The target is a plasmid stabilization protein from an unclassified member of the Euryarchaeota, and the sequence shown may be just one domain of it. The binder is a small protein of 82 residues. No laboratory test stands behind what follows: the structures are modelled, and every effect on binding is a model's prediction.

Target: MGPRAVAAEKALQPKQRKKLEWWIARLKQDAFAGDQIPKALIPPQLATRSGLPAPIANAWRFELPLAHRGVYTVQSTPGIGAVVLILEILSHKDYDRLFGYG

Starting design: MKLFTVEEIEQILEAVDNGEEVTVSVDFPENDPNQFRYLEEALEDFAEVARRRGRSYIIIIDPMPNGKFKLYVFRLPPPPNN

Predicted structure:
Amino acid sequence: MGPRAVAAEKALQPKQRKKLEWWIARLKQDAFAGDQIPKALIPPQLATRSGLPAPIANAWRFELPLAHRGVYTVQSTPGIGAVVLILEILSHKDYDRLFGYG
Amino acid sequence: MKLFTVEEIEQILEAVDNGEEVTVSVDFPENDPNQFRYLEEALEDFAEVARRRGRSYIIIIDPMPNGKFKLYVFRLPPPPNN
């Protein structure tokens, strides 16, 4: 699980939190419900910002109100089945900076 | 630091197996550089208990403000037999 200290300090608006809870309920039913980020576009900084011990093999995103995006990864962990790690919740500007669009 | 004892994990997965919705909140010290190591260790412990129970689960990890995490635990449905 990646750190969100900067994004967390900006506290989500109530409608963003409500939509995030909606997405969590959706991901409980289908871990792949988000939009897959093409592998070539996954920045290496996503893993280092998240403090994960292994490179991130896949990344997915979903939209939240006020042009925010959630970024998550799905891991197959032997014995569990699936783990969905929400790595970042970013404003549009921060997302573009992390993914190299700015 | 252990986020969960084995007994806590067994209680969580037993409740999930019985059809309950389980959400668990975890607090880390805000500046602890090891917080992700503790999480990885917890997931390994969850995997070991799940293996012994013979069931598959999905865990969704939602980072919260101030270094808190919320874990949502569900049993995965069996794959379709087609």

How does the starting design sit? Its second strand lies alongside a target strand, and the two backbones hydrogen-bond, from binder residues Tyr57, Ile59 and Ile61 to target residues Ile80, Ala82, Val84 and Ile86. Ile60 of the binder reaches the target's Ile24, Leu27, Lys28 and Val84. Beside the strand, helix 2 sets Phe36 against the target's Gly51, Leu43 against Val83, and Phe46 and Ala47 against Ile80. Binder Asp62 pairs its negative charge with the target's Arg17. On strand 3, Tyr72 hydrogen-bonds to the target's Glu21 and touches Ile24, while Phe74 lies on Lys28. So this is a mostly greasy interface with a few charges at its rim. What happens when it is changed?

## Positions 36 and 50

Both residues are on helix 2 of the binder. What happens if a ring is traded for a larger one and a tiny side chain for a long, flexible one, with Phe36Trp and Ala50Met together?

Prediction: this mutant is expected to be a stronger binder, and it becomes the working design. Phe36 met only the target's Gly51; Trp36 reaches Leu52, Pro53 and Leu85. Ala50 made only marginal contact with Gly79 and Ile80, whereas Met50 rests firmly on Ile80. The likely reason is more nonpolar surface against nonpolar neighbors. The whole pose also shifts, so neither swap can be credited alone.

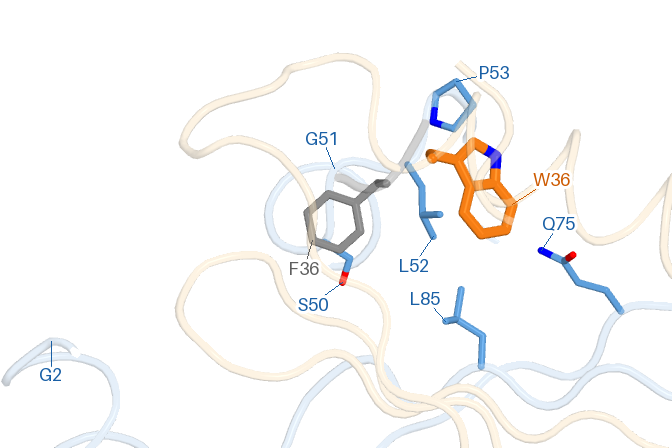
Phe36Trp on the binder, with the old side chain in gray, the new one in orange and target residues including Gly51, Leu52, Pro53 and Leu85 in blue. In every panel, a dashed line is a polar contact in that particular model; the discussion ignores those that don't recur across predictions.

## Positions 43 and 61

Leu43 is on helix 2 and Ile61 on strand 2. How much does the exact shape of a greasy side chain matter if Leu43Ile and Ile61Ala are made together?

Prediction: the pair is tolerated, with binding about unchanged, and the working design stays as it was. Residue 43 moves its contact from the target's Ile80 to Val83. Ala61 keeps the backbone hydrogen bonds to Val84 and Ile86 and still touches Leu85. Those bonds come from the binder's backbone, which may be why a smaller side chain costs little here. Ala47 does lose its contact with Gly79 as the pose shifts.

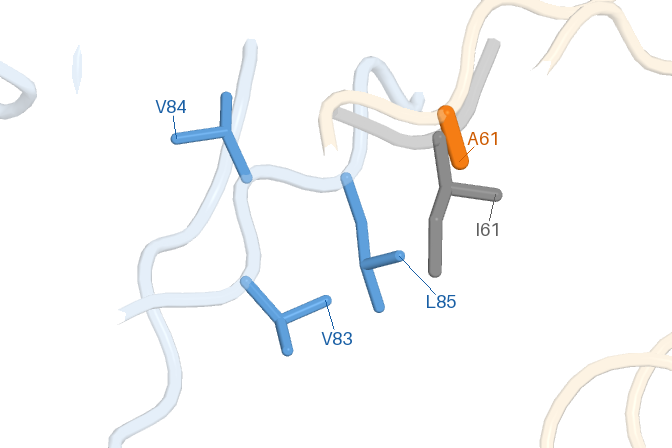
Ile61Ala on the binder, beside target residues Val83, Val84 and Leu85.

## Positions 63 and 64

These neighbors are at the far end of strand 2. What if a proline gives way to a branched residue and a methionine to a large aromatic one, as Pro63Val and Met64Trp?

Prediction: binding is strengthened, and the mutant becomes the working design. Pro63 touched the target's Leu85 and Ile86. Val63 touches Ile86 and Leu87, and its backbone now hydrogen-bonds to Ile86. That fits simple chemistry, since proline lacks the backbone N-H that other residues can offer. Met64 had no steady partner, and Trp64 so far only grazes Glu9, Lys10 and Arg17. The two swaps share the credit.

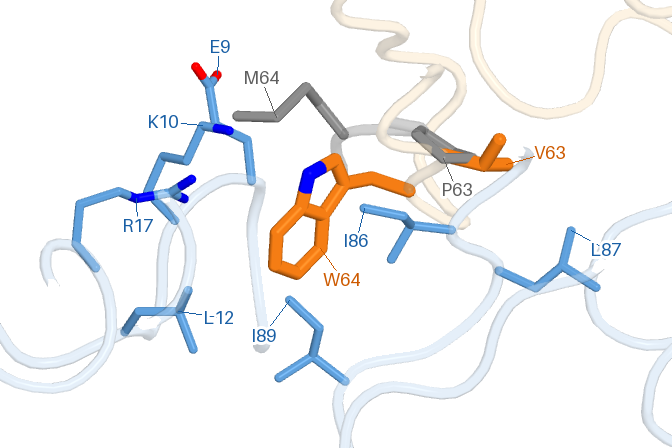
Pro63Val and Met64Trp on the binder, near target residues that include Glu9, Arg17, Ile86 and Leu87.

## Positions 47 and 60

Ala47 sits on helix 2 and Ile60 in the middle of strand 2. Can the helix carry more bulk while the strand carries a little less, with Ala47Leu and Ile60Val?

Prediction: the double swap is badly damaging, and the working design is kept. Beforehand, Ala47 lies against the target's Gly79 and Ile80, and Ile60 touches Ile24, Leu27, Lys28, Val84 and Ile86. The model gives no trustworthy complex for the mutant, so there are no new contacts to read. Extra bulk at 47 may crowd a close approach, but the loss could equally come from position 60.

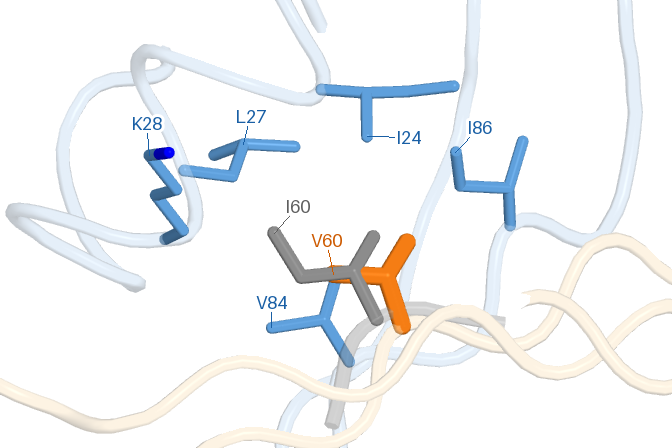
Ile60Val on the binder, among target residues Ile24, Leu27, Lys28, Val84 and Ile86.

## Positions 21 and 43

Glu21 of the binder is in a loop, and Leu43 is on helix 2. What follows if a charge is removed and a ring is added, as Glu21Ala and Leu43Phe?

Prediction: this mutant is expected to be a far weaker binder, and it is not carried forward. In the working design, the binder's Glu21 forms a salt bridge with the target's Lys28, and alanine has no charge to replace it. Leu43 rests on the target's Ile80. The model does not place the mutant reliably, so the share owed to the larger Phe43 stays unknown.

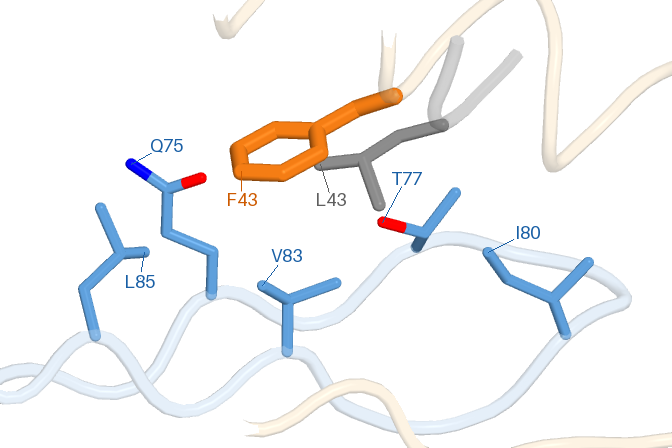
Leu43Phe on the binder, facing target residues including Ile80, Val83 and Leu85.

## Positions 61 and 74

Ile61 is on strand 2, and Phe74 is on strand 3. What if one greasy residue is reshaped while an aromatic one turns polar, with Ile61Leu and Phe74Gln?

Prediction: the pair weakens binding by a wide margin, so the working design stands. Leu61 keeps its backbone bond to the target's Val84 but loses the one to Ile86. Gln74 still touches Lys28 but no longer Ile24, where a polar side chain is probably a poorer match than a ring. Val63 also loses its contacts with Ile86 and Leu87. The swaps came together, so the blame cannot be divided.

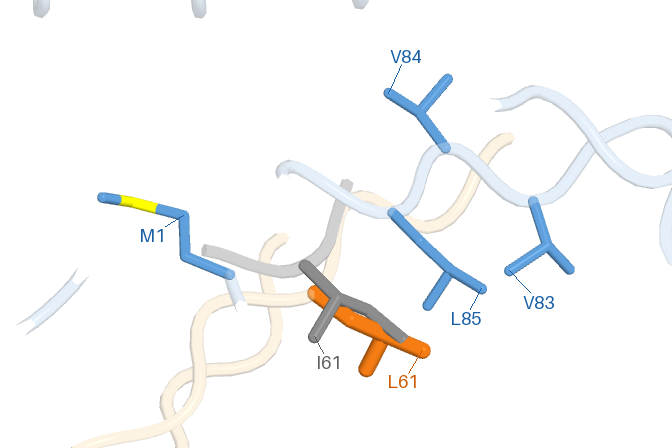
Ile61Leu on the binder, near target residues Met1, Val83, Val84 and Leu85.

## Positions 23 and 62

Thr23 is on strand 1 and Asp62 on strand 2. Would the binder do well to gain a positive charge at one place and give up a negative one at another, through Thr23Arg and Asp62Val?

Prediction: the mutant binds more tightly, and it becomes the working design. Thr23 had no steady partner; Arg23 forms a salt bridge with the target's Glu21, opposite charges meeting. Asp62 had only loose contact with Lys10, Arg17, Leu20 and Ile86, and Val62 settles on Ile86. Trp64 now also reaches Leu20, and Tyr72 hydrogen-bonds to Glu21. Which swap matters more is not shown.

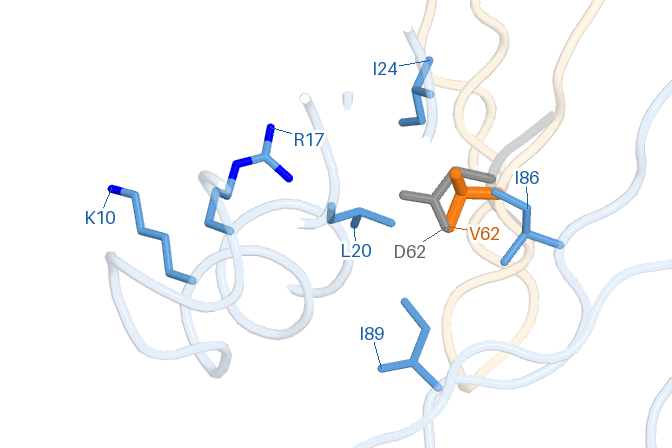
Asp62Val on the binder, with target residues including Lys10, Arg17, Leu20 and Ile86.

## Position 64

Here one residue changes alone, at the end of strand 2. Is any large greasy side chain enough, or does the ring system matter, when Trp64Leu is made?

Prediction: the swap is damaging, and the working design keeps its tryptophan. Trp64 by now touches the target's Glu9, Leu12, Leu20 and Ile89. Leu64 holds none of these steadily. The simplest inference is size: leucine is too small to cover the same ground. A new contact between the binder's Leu76 and the target's Gly81 does not make up for it.

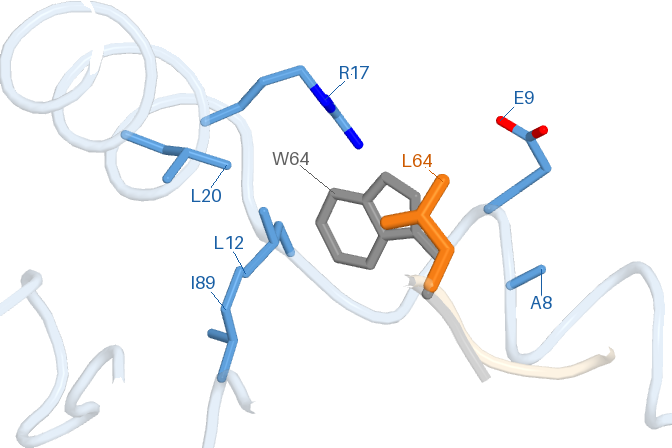
Trp64Leu on the binder, with target residues including Glu9, Leu12, Leu20 and Ile89.

## Position 32

Asp32 is in a loop and touches nothing on the target. Can lengthening an acid by one carbon, with Asp32Glu, make any difference?

Prediction: this mutant is expected to be a stronger binder, and it becomes the working design. The contacts do not explain why, for Glu32 has no partner on the target either. The one change is elsewhere, where the binder's Leu76 comes to rest on Gly81. That same contact appeared in the weaker Trp64Leu mutant, so it is thin evidence for a cause.

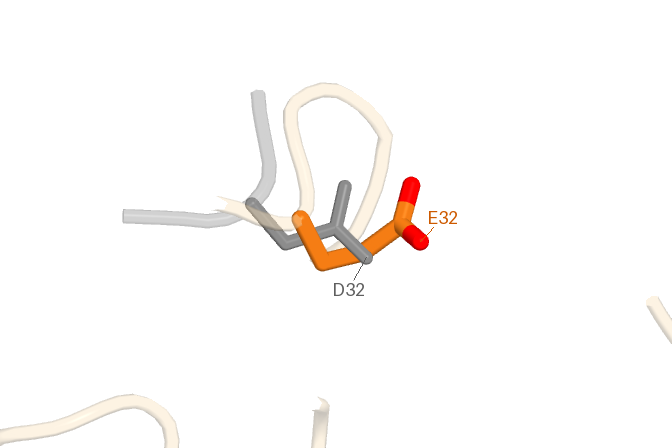
Asp32Glu on the binder, with no target residue close enough to be drawn.

## Position 56

Ser56 is in the loop just before strand 2. Does a long, positively charged side chain find something to do there, as Ser56Lys?

Prediction: the swap is tolerated, with no real change in binding, and the working design stays. Ser56 had no steady contact, and Lys56 only brushes the target's Gly81. Glycine has no side chain to offer a charge, which may be why nothing is gained.

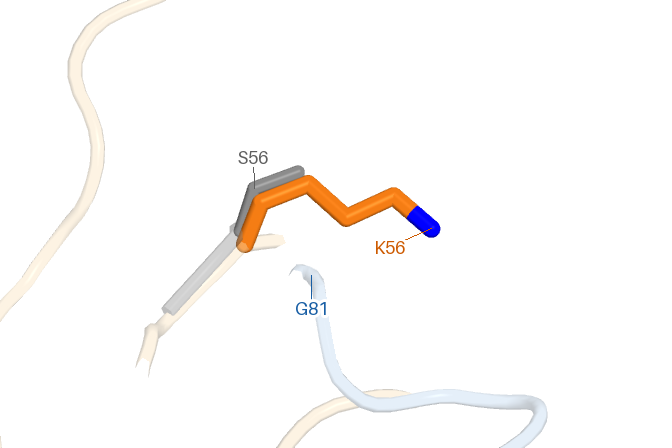
Ser56Lys on the binder, near target residue Gly81.

## Positions 50 and 59

Met50 is on helix 2 and Ile59 on strand 2. What if the flexible side chain becomes a ring and the strand residue loses one carbon, as Met50Tyr and Ile59Val?

Prediction: binding is weakened severely, and the mutant is dropped. Met50 and Ile59 both rest on the target's Ile80, and neither replacement does. Tyr50 finds no steady partner, while Val59 is left with a marginal touch on Ala82 and without its backbone bonds to Ala82 and Val84. Losing nonpolar cover over Ile80 is a plausible cause, though the two swaps cannot be separated.

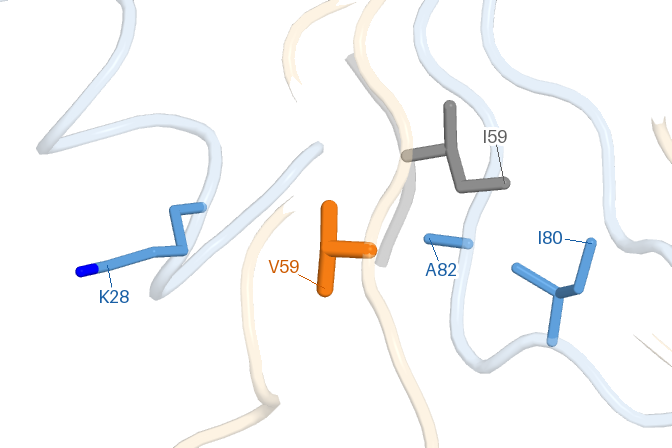
Ile59Val on the binder, beside target residues Lys28, Ile80 and Ala82.

## Positions 43 and 47

Both residues are on helix 2, one turn apart. How does this face respond to a shorter side chain and a charged one, with Leu43Val and Ala47Lys?

Prediction: the pair is strongly damaging, and the working design remains. Leu43 gives up Ile80 for a faint contact with Val83. Ala47 rested on Gly79 and Ile80, and Lys47 has only slight contact with Gln75, Thr77, Ile80 and Val83. A charge among mostly nonpolar neighbors is a likely burden. Trp36 also loses Pro53, and Ile59 loses Ile80, so the disturbance spreads.

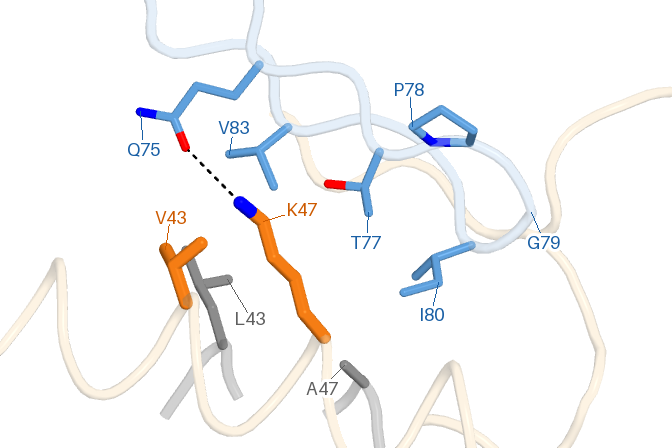
Leu43Val and Ala47Lys on the binder, facing target residues including Gln75, Gly79, Ile80 and Val83.

## Positions 57 and 63

These two sit near opposite ends of strand 2. Can leucine serve at both, as Tyr57Leu and Val63Leu?

Prediction: the mutant is expected to be a much weaker binder, so the working design is kept. The backbone bonds mostly survive: residue 57 pairs with Ile80 and Ala82 instead of Gly81 and Ala82, and residue 63 keeps Ile86. Other contacts go, including Val63 with Leu87, Met50 with Ile80 and Ile60 with Lys28. These losses fit the result, but they do not say which leucine is at fault.

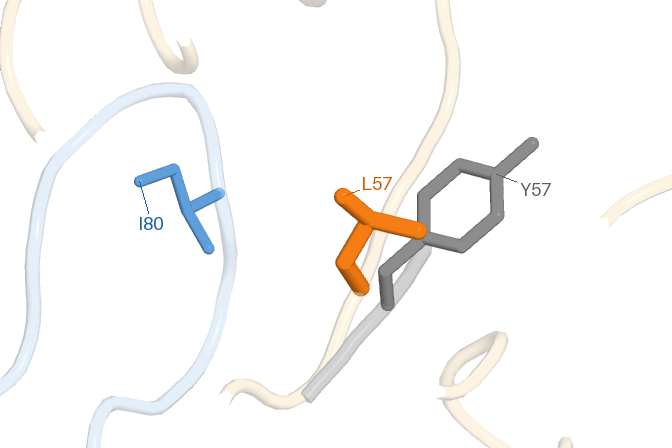
Tyr57Leu on the binder, near target residue Ile80.

## Positions 61 and 74 again

The same two strand positions return, now with positive charges. What do Ile61Lys and Phe74Arg do?

Prediction: the double swap is heavily damaging, and it is set aside. Ile61 touches the target's Leu85, and Phe74 lies against Ile24 and Lys28. An arginine at 74 would bring like charge toward Lys28, which is a reasonable suspect. The model offers no dependable complex, however, so neither swap can be singled out.

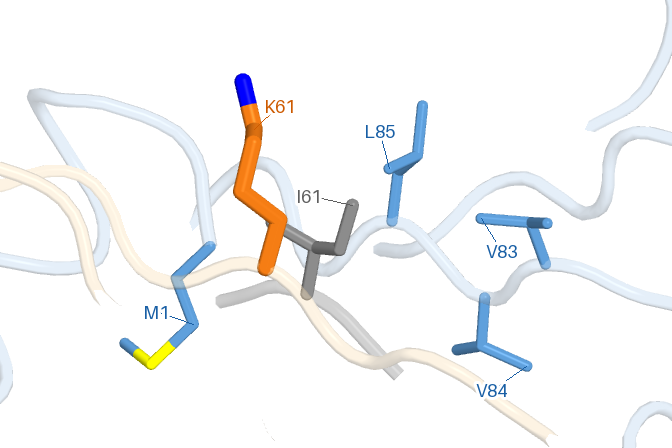
Ile61Lys on the binder, near target residues Met1, Val83, Val84 and Leu85.

## Positions 6 and 56

Val6 is on helix 1, and Ser56 is again the loop residue. What comes of adding a ring and a charge away from the target, with Val6Phe and Ser56Lys?

Prediction: both swaps together are tolerated, binding stays about level, and the working design does not change. Neither position has a steady target contact before or after, which fits the small effect.

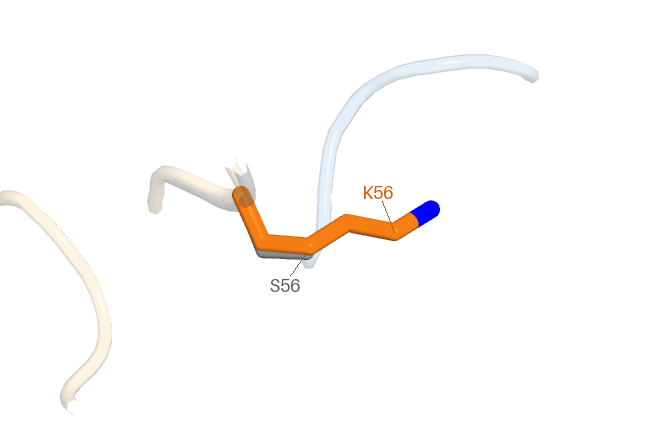
Ser56Lys on the binder, with no target residue near enough to be drawn.

## Position 80

Pro80 is in the loose tail at the end of the chain. Does exchanging a rigid residue for a greasy one, Pro80Leu, register at all?

Prediction: the swap is neutral, and the working design is retained. Neither Pro80 nor Leu80 meets the target, so there is little here for the side chain to alter.

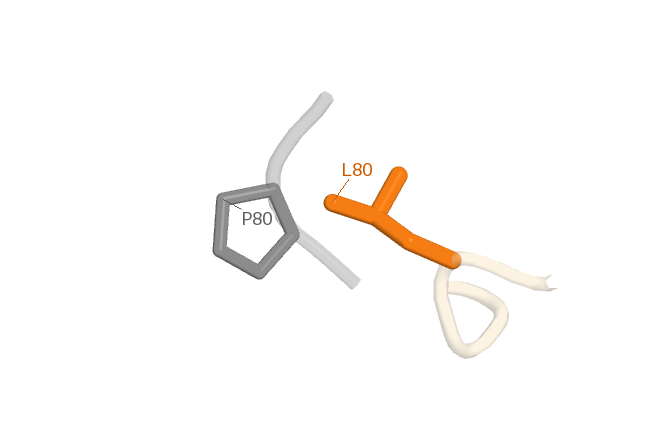
Pro80Leu on the binder, the old binder laid onto the new pose, with no target residue close enough to be drawn.

## Position 55

Arg55 is in the loop before strand 2. Does it matter which positively charged residue stands there, if Arg55Lys is made?

Prediction: the mutant is expected to bind about as well as before, and the working design stays. The charge is kept, and neither side chain has a steady partner on the target.

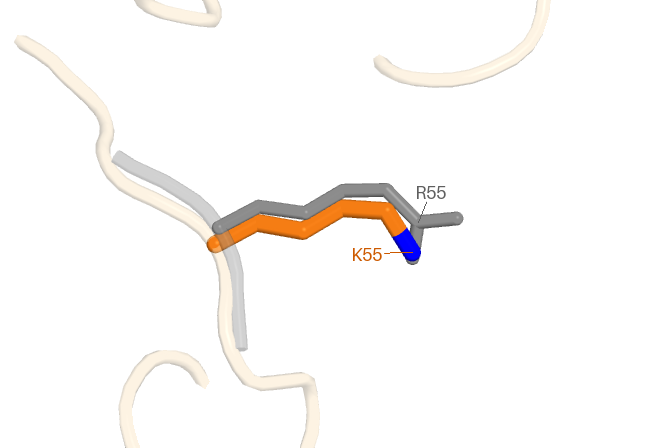
Arg55Lys on the binder, with no target residue close enough to be drawn.

## The best design and what it teaches

The best design overall is the Asp32Glu mutant, which also carries Phe36Trp, Ala50Met, Pro63Val, Met64Trp, Thr23Arg and Asp62Val. It is predicted to bind far more tightly than the starting design.

Final design: MKLFTVEEIEQILEAVDNGEEVRVSVDFPENEPNQWRYLEEALEDFAEVMRRRGRSYIIIIVVWPNGKFKLYVFRLPPPPNN

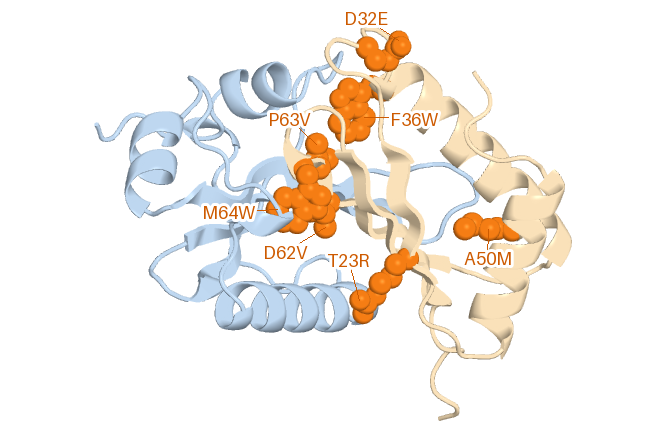
The whole final complex, with the target pale blue, the binder pale orange and the side chains that differ from the start shown as orange spheres.

What does this target want from a binder? The predictions favor a strand that pairs with the target's backbone from Gly81 to Ile86, as residues 57 to 63 do. Within it, Ile60 fills a nonpolar site around Ile24, Leu27, Val84 and Ile86. Position 61 seems less strict: alanine is tolerated there, while the harmful leucine and lysine each came with a change at 74.

Around the target's Ile80, the predictions favor modest nonpolar side chains: Leu43, Ala47, Met50 and Ile59. Isoleucine at 43 is tolerated, but phenylalanine and valine there came in losing pairs. So did leucine and lysine at 47, and bulk or charge at that spot looks risky, though not proven so.

Large aromatic residues suit two edges. Trp36 covers Gly51, Leu52, Pro53 and Leu85, and Trp64 covers Ala8, Glu9, Leu12, Leu20 and Ile89. Only at 64 does a lone swap show that the tryptophan itself matters. Phe74, against Ile24 and Lys28, is best left aromatic, since both polar or charged replacements sat in losing pairs.

Charge belongs at the rim, opposite its partner: Arg23 with the target's Glu21, and Lys70 with its Glu9. Tyr72 adds a hydrogen bond to that same Glu21. Positions 55, 56 and 80, out of steady contact, accept change with little effect. Asp32Glu is the reminder to stay humble, because it is predicted to help and the contacts do not say why.